Target, a gamma carbonic anhydrase family protein from Nitriliruptoria: MAALVLEVNGHTPRIDTTAYVADTATVAGDVRVGARSSIWFGTVVRSELAPITIGEETNLQDLTVVHADPAYPVTLGDRVTVGHRVVLHGCTVEDDALIGMGAVVMNGAVIGEGAVVAAGAVVTEGTSVPPRTIAMGIPAKVVERPVPEIPRPNVAGYVALADAYRDAVPPTGRA

Starting minibinder: MTYRERFKEDSKQAMDWLFELEDEAEETGDEEEAELIFGIIGVFLESTLPPAAWIAAQDAKEQ

The predicted pose of the binder on its target:
């Protein structure tokens, strides 16, 4: 089985050959995916009119939805971690950011470099989360606590994990 | 340096910070602040769990 990769409105996704795209993922339309990035099981990345750009070493974990509206393209930078069951809709997520599982990031929001969005938070339209800060809650509020400039181990971890999954062989029979 | 080695090095640095946060949460006396701090710790750890388990299994094979 292979991922569902669809041309939409004359645009076919451009996925770097080193990227991992799980067999149950869907990538549709004007989507770019950079080197060593990974798109995990059940994740949907869909563009009809505005582009979606995903940088290098970025991971979109299981069951995540990425969608762009006409005036709201999606840009995900390098080394971004997007947790399970996240919704990214028409937003910008800068390098090294961490989006906790179950979060929602809405049109026009900007998640700054190295910022952390807590699990389950809802970042409402147009919200700017400054670099290396933390946003929590519904609606998400920036907390007065800086995140130090430290490595994000999940970045390298997910690149390594993707390599292992790329080599996995499904069991015979009903798979 | 492989990505597996990079993960282990990055994890050491991140864990130092997470231990500092855990200490802060235990010392604060402010339940709301403690919950916030544990939430931050949780987001970071939840994102690394699958790679950590796989890497630990690879390390065990090499010994």
């Amino acid at each position: 089985m292979a991922a569902l990769v669809l041309e939409v409105n004359g645009h076919t996704p451009r996925i770097d050959t080193t990227a991992y795209v799980a067999d149950t993922a869907t990538v549709a339309g004007d989507v770019r995916v950079g080197a060593r990035s990974s798109i995990w099981f059940g994740t949907v990345v869909r563009s009809e009119l505005a582009p979606i750009t995903i940088g290098e070493e970025t991971n979109l974990q299981d069951l995540t939805v990425v969608h762009a509206d006409p005036a709201y393209p999606v840009t995900l930078g390098d080394r971004v971690t997007v947790g399970h069951r996240v919704v990214l809709h028409g937003c910008t997520v800068e390098d090294d950011a961490l989006i906790g599982m179950g979060a929602v990031v809405m049109n026009g929001a900007v998640i700054g470099e190295g910022a952390v969005v807590a699990a389950g938070a809802v970042v409402t339209e147009g919200t700017s989360v400054p670099p290396r800060t933390i946003a929590m809650g519904i609606p998400a509020k920036v907390v007065e606590r800086p995140v130090p400039e430290i490595p994000r181990p999940n970045v390298a971890g997910y690149v390594a994990l993707a390599d292992a999954y790329r080599d996995a062989v499904p069991p015979t029979g009903r798979a | 340096m492989t990505y597996r080695e990079r993960f282990k090095e990055d994890s050491k640095q991140a864990m130092d910070w997470l231990f500092e946060l855990e200490d802060e949460a235990e010392e604060t006396g402010d339940e709301e602040e403690a919950e916030l701090i544990f939430g931050i710790i949780g987001v970071f750890l939840e994102s690394t769990l699958p790679p950590a388990a796989w890497i630990a299994a690879q390390d065990a094979k090499e010994q």

All structures and effects described here are model predictions, and none has been tested by experiment.

The first trial changed Ala14 to Leu in the binder's first helix, an edit predicted to stabilize the complex. Both side chains rested against target Pro153, while binder Thr48 lost its contact with target Asn154. Leucine gained no new partner, so the benefit may have come from covering the nonpolar proline ring more fully than a methyl group could. The Leu14 design became the baseline.

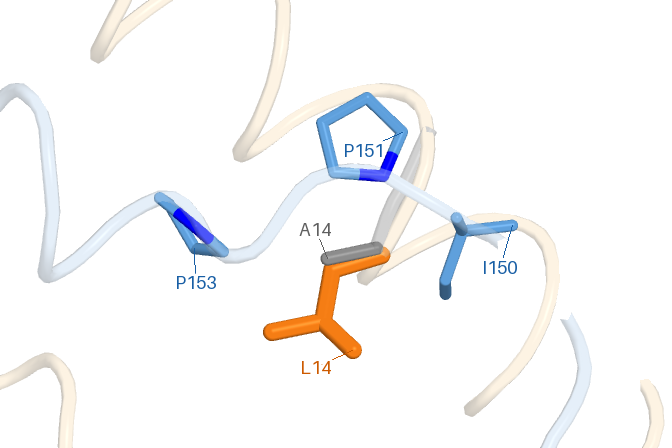
Ala14 to Leu beside target Ile150, Pro151 and Pro153, with the old side chain in gray, the new one in orange and target residues in blue. Dashes in these pictures mark polar contacts in a single prediction; the discussion ignores those that don't recur across predictions.

Trial 2 combined Gly39 to Leu with Pro51 to Leu, both in the second helix, and was computed to be favorable. Leu39 only grazed target Met136. Leu51 kept the proline's contacts with target Gly157 and Tyr158 and extended to Asn154. Binder Ser47 also gained a hydrogen bond to that asparagine, and binder Ser11 met target Pro153. Leucine suits a helix better than either glycine or proline, so both edits could have helped, and both were carried forward.

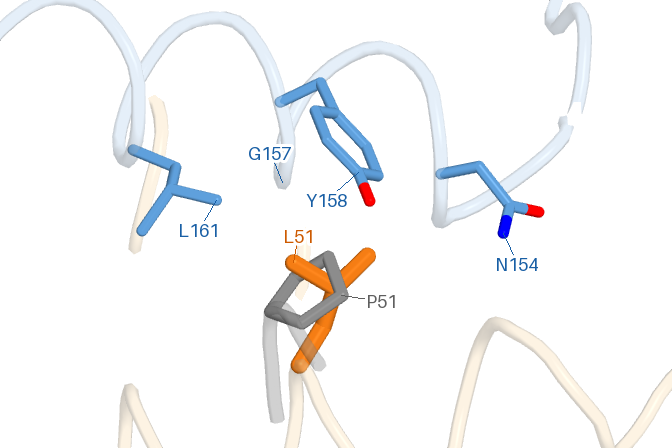
Pro51 to Leu, with target Asn154, Gly157, Tyr158 and Leu161.

In trial 3, changing Tyr3 to Glu near the start of the first helix left predicted stability about the same. The tyrosine had formed hydrogen bonds to target Arg36 and Glu57 and lain against Ala156, Val159 and Ala160. Glutamate kept the last two contacts and formed a salt bridge with Arg36, but brought its negative charge close to Glu57. These gains and costs plausibly cancelled, and the baseline kept Tyr3.

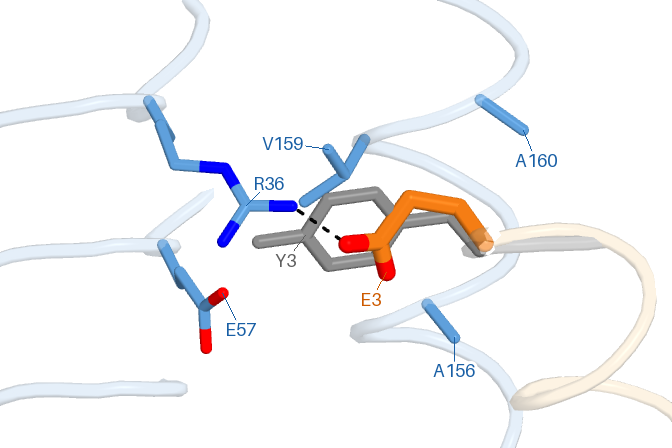
Tyr3 to Glu among target Arg36, Glu57, Ala156, Val159 and Ala160.

Trial 4 made three edits in the first helix, Tyr3 to Glu, Arg6 to Tyr and Ser11 to Asp, which were predicted to destabilize the complex greatly. The variant could not be placed reliably on the target, so its contacts were unknown. Since Glu3 alone had been tolerated, possible causes included removing the salt bridge from binder Arg6 to target Glu57 and putting a carboxylate beside target Pro153. The edits were discarded.

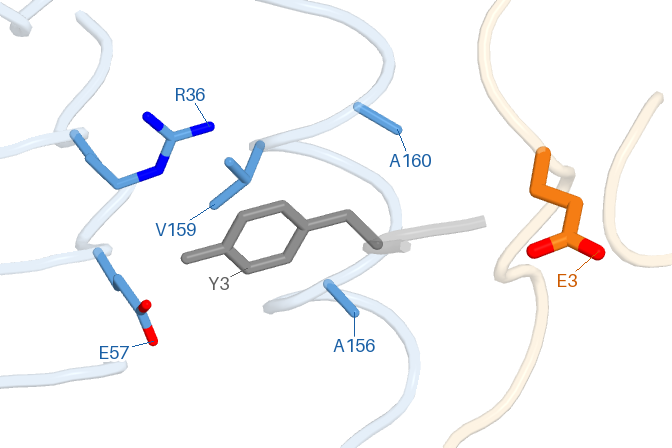
Tyr3 to Glu near target Arg36 and Glu57, with the variant laid onto the earlier design's pose.

Glu31 to Lys, in trial 5, was computed to be roughly neutral. Neither residue made a lasting contact with the target from this position early in the second helix, which probably explains why even a reversal of charge mattered so little. The baseline was unchanged.

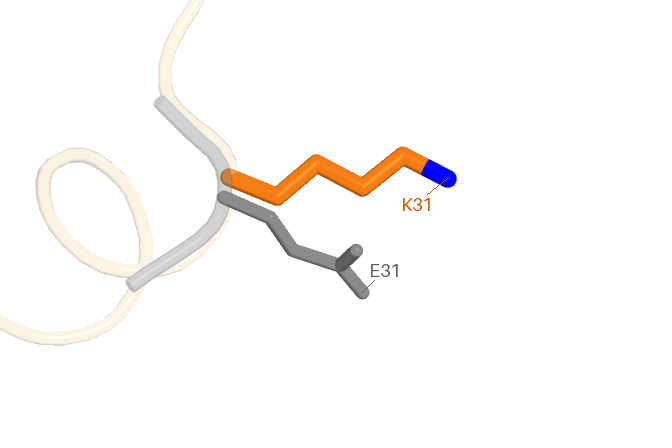
Glu31 to Lys, with no target residue near enough to be drawn.

Trial 6 changed Leu21 to Arg in the first helix and was computed to be strongly unfavorable. The leucine had only brushed target Arg145, and its replacement found no steady partner. Despite some new packing elsewhere, binder Glu24 lost its salt bridge to Arg145, and binder Leu36 left target Val143. A positive charge here may have repelled Arg145 or disturbed the packing between the binder's helices. Leu21 was retained.

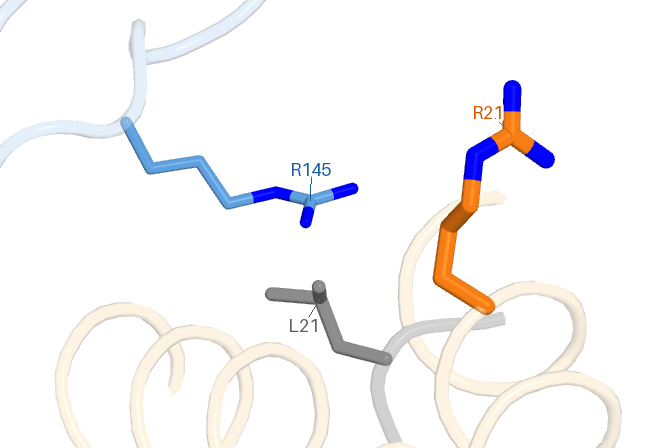
Leu21 to Arg, shown with target Arg145.

The second-helix edits of trial 7, Ala52 to Val and Trp54 to Tyr, were predicted to destabilize the complex and were not kept. Position 52 had no persistent target contact in either form. Trp54 had spanned target Ala160, Leu161 and Ala164, whereas tyrosine reached only Leu161. Poorer coverage of this nonpolar helix face was a likely cause, although valine's weaker preference for helices could also have contributed.

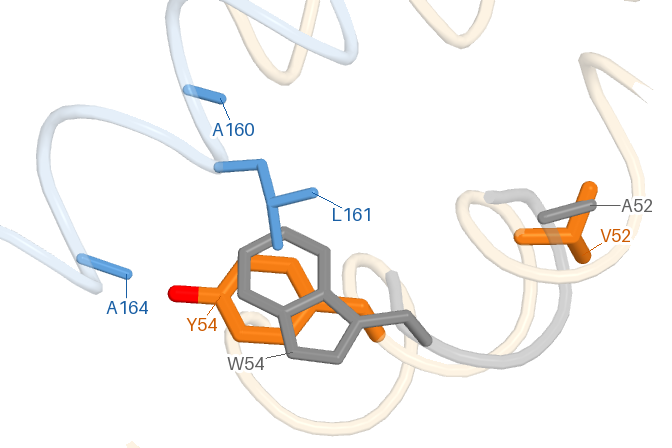
Trp54 to Tyr and Ala52 to Val, with target Ala160, Leu161 and Ala164.

In trial 8, Leu51 to Glu was computed to be unfavorable. Glutamate held none of the leucine's contacts with target Asn154, Gly157 and Tyr158, and the hydrogen bond from binder Ser47 to Asn154 disappeared too. A surface formed partly by a glycine and an aromatic ring probably offered little to compensate a carboxylate for shedding water. The baseline kept its leucine.

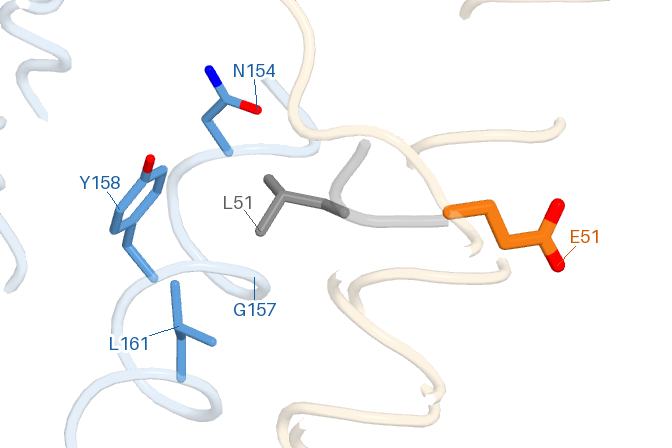
Leu51 to Glu opposite target Asn154, Gly157, Tyr158 and Leu161.

Trial 9 shortened three side chains in the second helix through Glu33 to Asp, Ile40 to Val and Glu46 to Asp, and was predicted to destabilize the complex severely. Asp33 preserved the salt bridge with target Arg145, but Val40 no longer reached target Ile134, and Asp46 gave up faint contacts with target Met101 and Ala119. Binder Ile37 also came away from Arg145. Chemically conservative edits thus seemed to cost needed reach, though their separate shares were unknown. None was adopted.

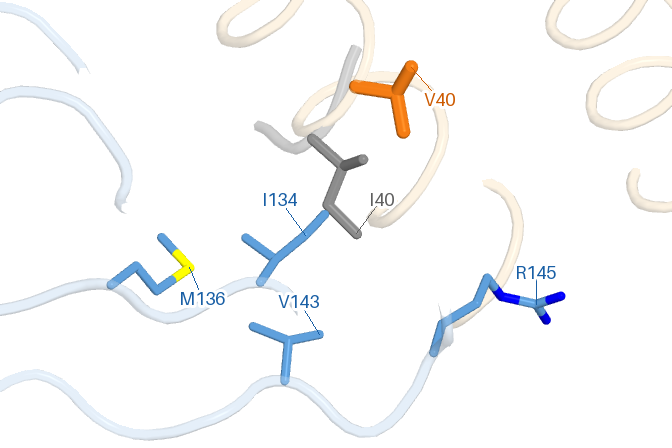
Ile40 to Val, with target Ile134, Met136, Val143 and Arg145.

Arg6 to Ala, Leu14 to Phe and Phe44 to Trp, made together in trial 10, were computed to be highly unfavorable. Ala6 could not maintain the salt bridge to target Glu57. Phe14 touched target Pro153 but not Ile150, which Leu14 also reached in this baseline. On the second helix, Trp44 kept target Val116 and exchanged Val147 for Leu98 and Arg152, while binder Ser47 and Leu51 both lost target Asn154. The missing charge pair, the bulkier rings or both may have been responsible, and the baseline stood.

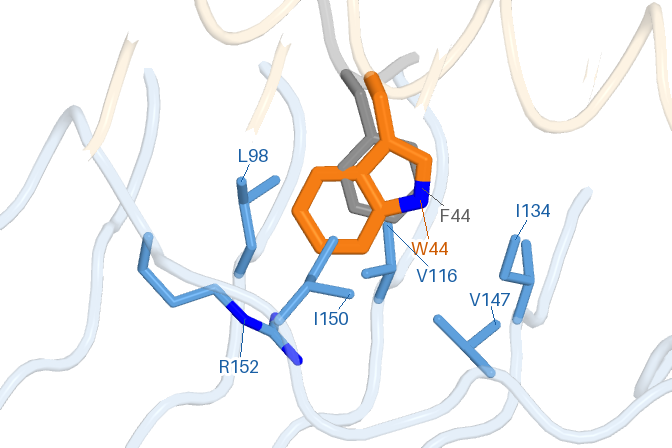
Phe44 to Trp amid target Leu98, Val116, Ile134, Val147, Ile150 and Arg152.

Trial 11 introduced Ile37 to Ser, Phe44 to Ser and Glu46 to Met along the second helix, a set predicted to destabilize the complex substantially. Ser37 lost the isoleucine's packing against target Arg145, and Met46 had no steady partner. Ser44 touched target Ala118 and formed a hydrogen bond to the backbone of Ala119, but abandoned Val116 and Val147. The new polar bond apparently could not make up for removing large hydrophobic side chains, and the set was dropped.

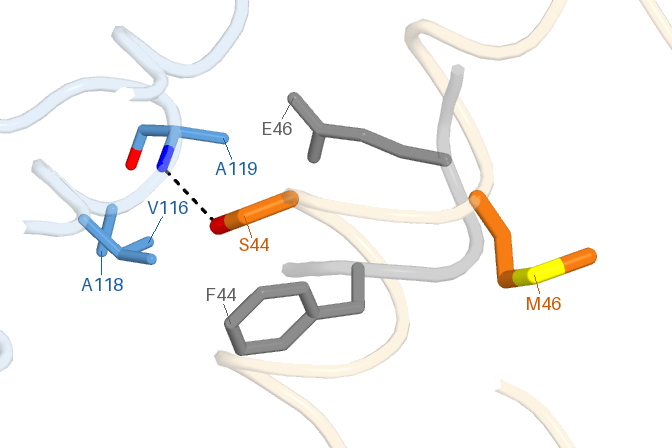
Phe44 to Ser and Glu46 to Met near target Val116, Ala118 and Ala119, with the old binder laid onto the new pose.

For Leu21 to Lys, in trial 12, the computed effect was strongly unfavorable. As with arginine, the light contact with target Arg145 vanished, along with binder Glu24's salt bridge to that residue and binder Leu36's packing on target Val143. Two positive side chains had now produced similar losses, suggesting that a residue with little direct contact can still support its neighbors at the interface. Leu21 stayed in place.

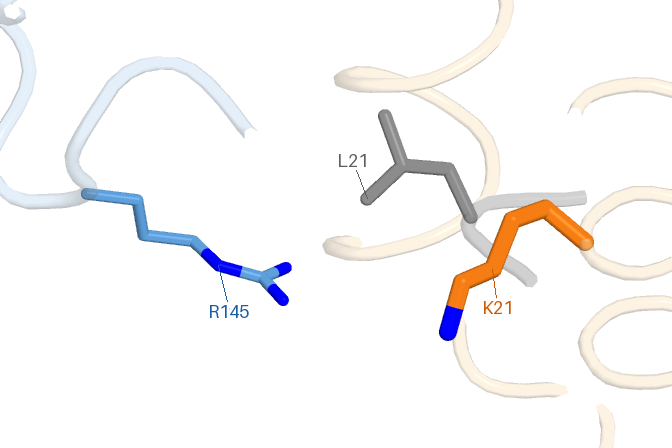
Leu21 to Lys, shown with target Arg145.

Trial 13 changed Leu51 to Gly, which was predicted to destabilize the complex and was set aside. Without a side chain, the position lost target Asn154, Gly157 and Tyr158, and binder Ser47 again lost its hydrogen bond. Because glycine adds no charge, the result pointed to the value of the leucine's packing itself, perhaps together with its support of the helix.

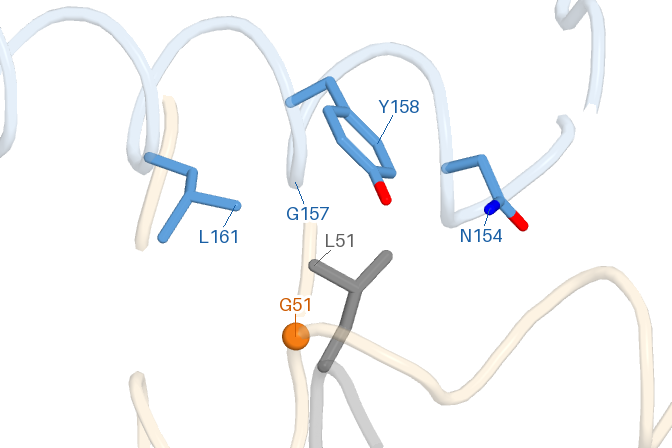
Leu51 to Gly, with target Asn154, Gly157, Tyr158 and Leu161.

Pairing Ser11 to Arg with Leu51 to Lys in trial 14 was computed to be unfavorable. Arg11 lay against target Pro153 as the serine had. Lys51 retained only target Tyr158, and the bond between binder Ser47 and target Asn154 was absent. The resemblance to the earlier replacements of Leu51 implicated the lysine, although an effect of Arg11 could not be excluded. Neither edit entered the baseline.

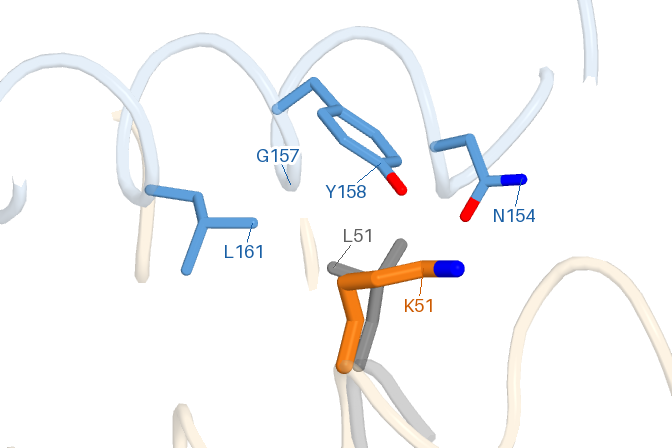
Leu51 to Lys beside target Asn154, Gly157, Tyr158 and Leu161.

Trial 15 edited both helices, with Leu14 to Asp, Ile40 to Ser and Thr48 to His, and was predicted to destabilize the complex greatly. In the baseline, Leu14 had contacted target Ile150 and Pro153, Ile40 had met target Ile134, and Thr48 had also leaned on Pro153. No dependable arrangement of the variant complex emerged. Presenting charged or more polar groups to these nonpolar residues was a plausible cause, and the variant was rejected.

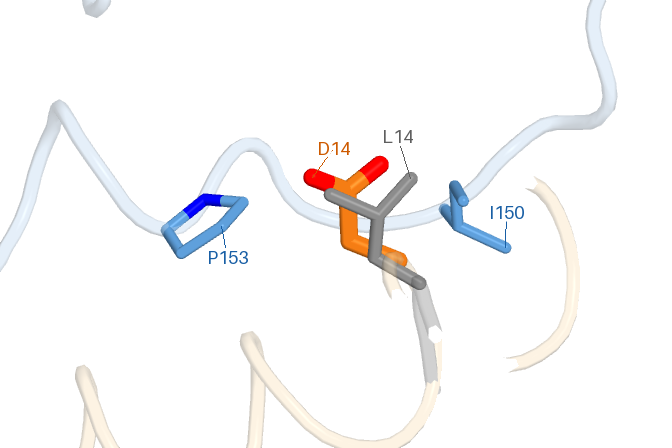
Leu14 to Asp, with target Ile150 and Pro153.

In trial 16, the combination of Tyr3 to Glu, Ser11 to Tyr and Glu62 to Asp was predicted to stabilize the complex. Glu3 again replaced the tyrosine's hydrogen bonds with a salt bridge to target Arg36, while lying near the like charge of target Glu57. Tyr11 only skimmed target Pro153, and position 62, at the end of the second helix, had no steady target contact before or after. These contacts did not explain the gain. All three edits passed into the new baseline.

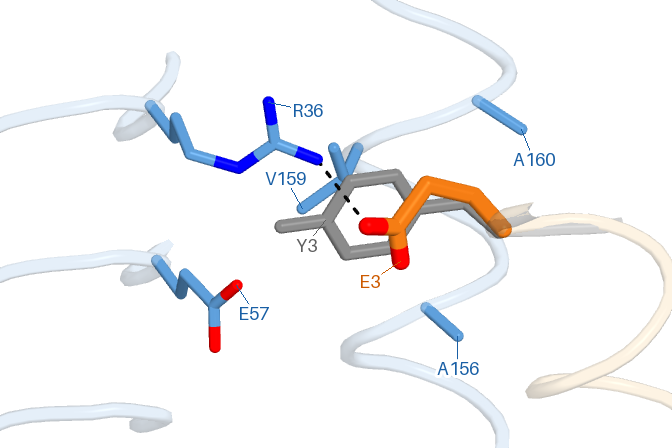
Tyr3 to Glu, with target Arg36, Glu57, Ala156, Val159 and Ala160.

Trial 17 reverted Glu3 to Tyr, with no appreciable change in computed stability. Tyrosine recovered its hydrogen bonds to target Arg36 and Glu57 and its broader packing, at the expense of the salt bridge. The two residues had now appeared interchangeable in two backgrounds, suggesting that the preceding gain came from Tyr11, Asp62 or both. The baseline kept Glu3.

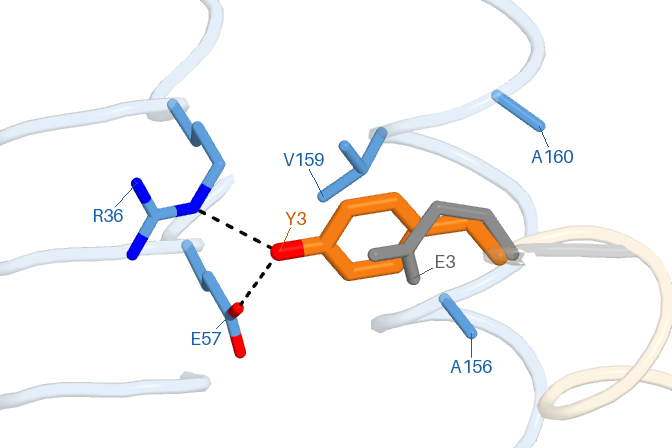
Glu3 to Tyr among target Arg36, Glu57, Ala156, Val159 and Ala160.

Leu51 to Arg, the edit in trial 18, was computed to be unfavorable. The longer side chain touched target Gly157 and Leu161 but left Asn154 and Tyr158. As with every other replacement of this leucine, binder Ser47 lost its hydrogen bond to Asn154, which suggested that the leucine's fit helped align the neighboring polar contact. Leu51 was retained.

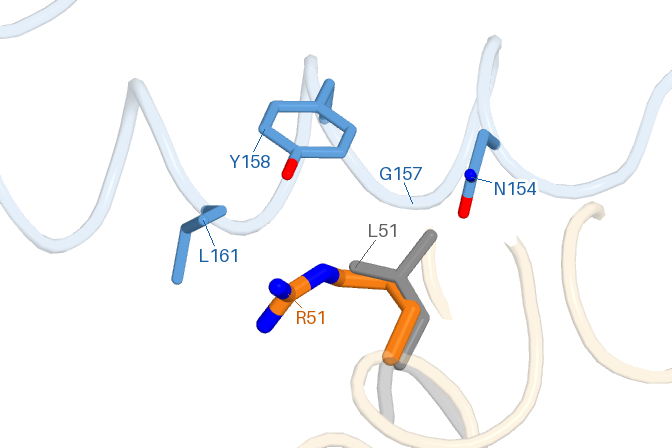
Leu51 to Arg opposite target Asn154, Gly157, Tyr158 and Leu161.

Trial 19 brought together Tyr11 to Met, Leu14 to Tyr and Glu46 to Met, and was predicted to destabilize the complex. Met11 settled against target Pro153, whereas Met46 lost the glutamate's marginal contact with target Ala119. Tyr14 kept target Pro153 but lost Ile150, just as phenylalanine had. An aromatic ring may fit there less well than branched leucine, although neither ring was tried alone. The edits were not kept.

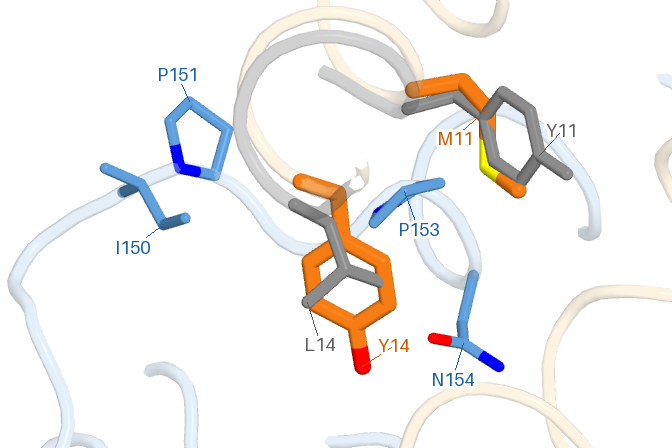
Leu14 to Tyr and Tyr11 to Met, with target Ile150, Pro151, Pro153 and Asn154.

The best design overall was that of trial 16, which differed from the start by Tyr3 to Glu, Ser11 to Tyr, Ala14 to Leu, Gly39 to Leu, Pro51 to Leu and Glu62 to Asp. Its interface was modelled with confidence, and it was computed to be far more favorable than the starting design.

Final sequence: MTERERFKEDYKQLMDWLFELEDEAEETGDEEEAELIFLIIGVFLESTLPLAAWIAAQDAKDQ

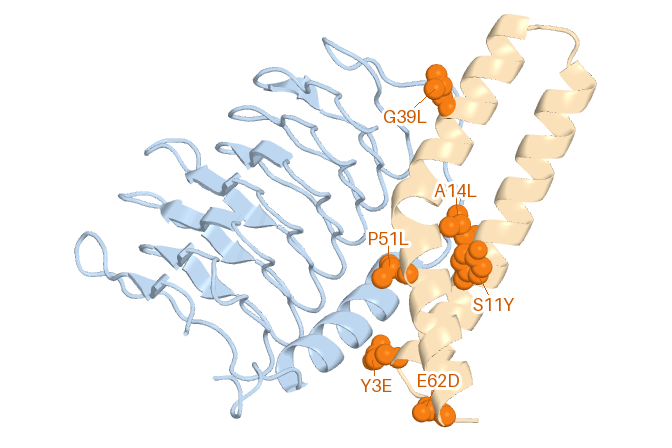
The whole final complex, with the target in pale blue, the binder in pale orange and side chains that differ from the start as orange spheres.

Against this target, the predictions favored a hydrophobic binder face bordered by complementary charges. The clearest preferences were for leucine at binder position 14, against target Ile150 and Pro153, and at position 51, against target Asn154, Gly157 and Tyr158, where it accompanied a hydrogen bond from binder Ser47. Combined edits gave less direct support for keeping large nonpolar side chains elsewhere: Ile37 on target Arg145, Ile40 on target Ile134, Phe44 on target Val116, and Trp54 across target Ala160, Leu161 and Ala164. The favored design also paired binder Arg6 with target Glu57, and binder Glu24 and Glu33 with target Arg145. Binder position 3 accepted tyrosine or glutamate, and position 31 either charge.

The predictions most clearly disfavored a positive charge in place of binder Leu21, and a charged residue or glycine at position 51. They also weighed against combinations that removed binder Arg6, put an aromatic ring at position 14, or made the binder's hydrophobic contact residues shorter or polar.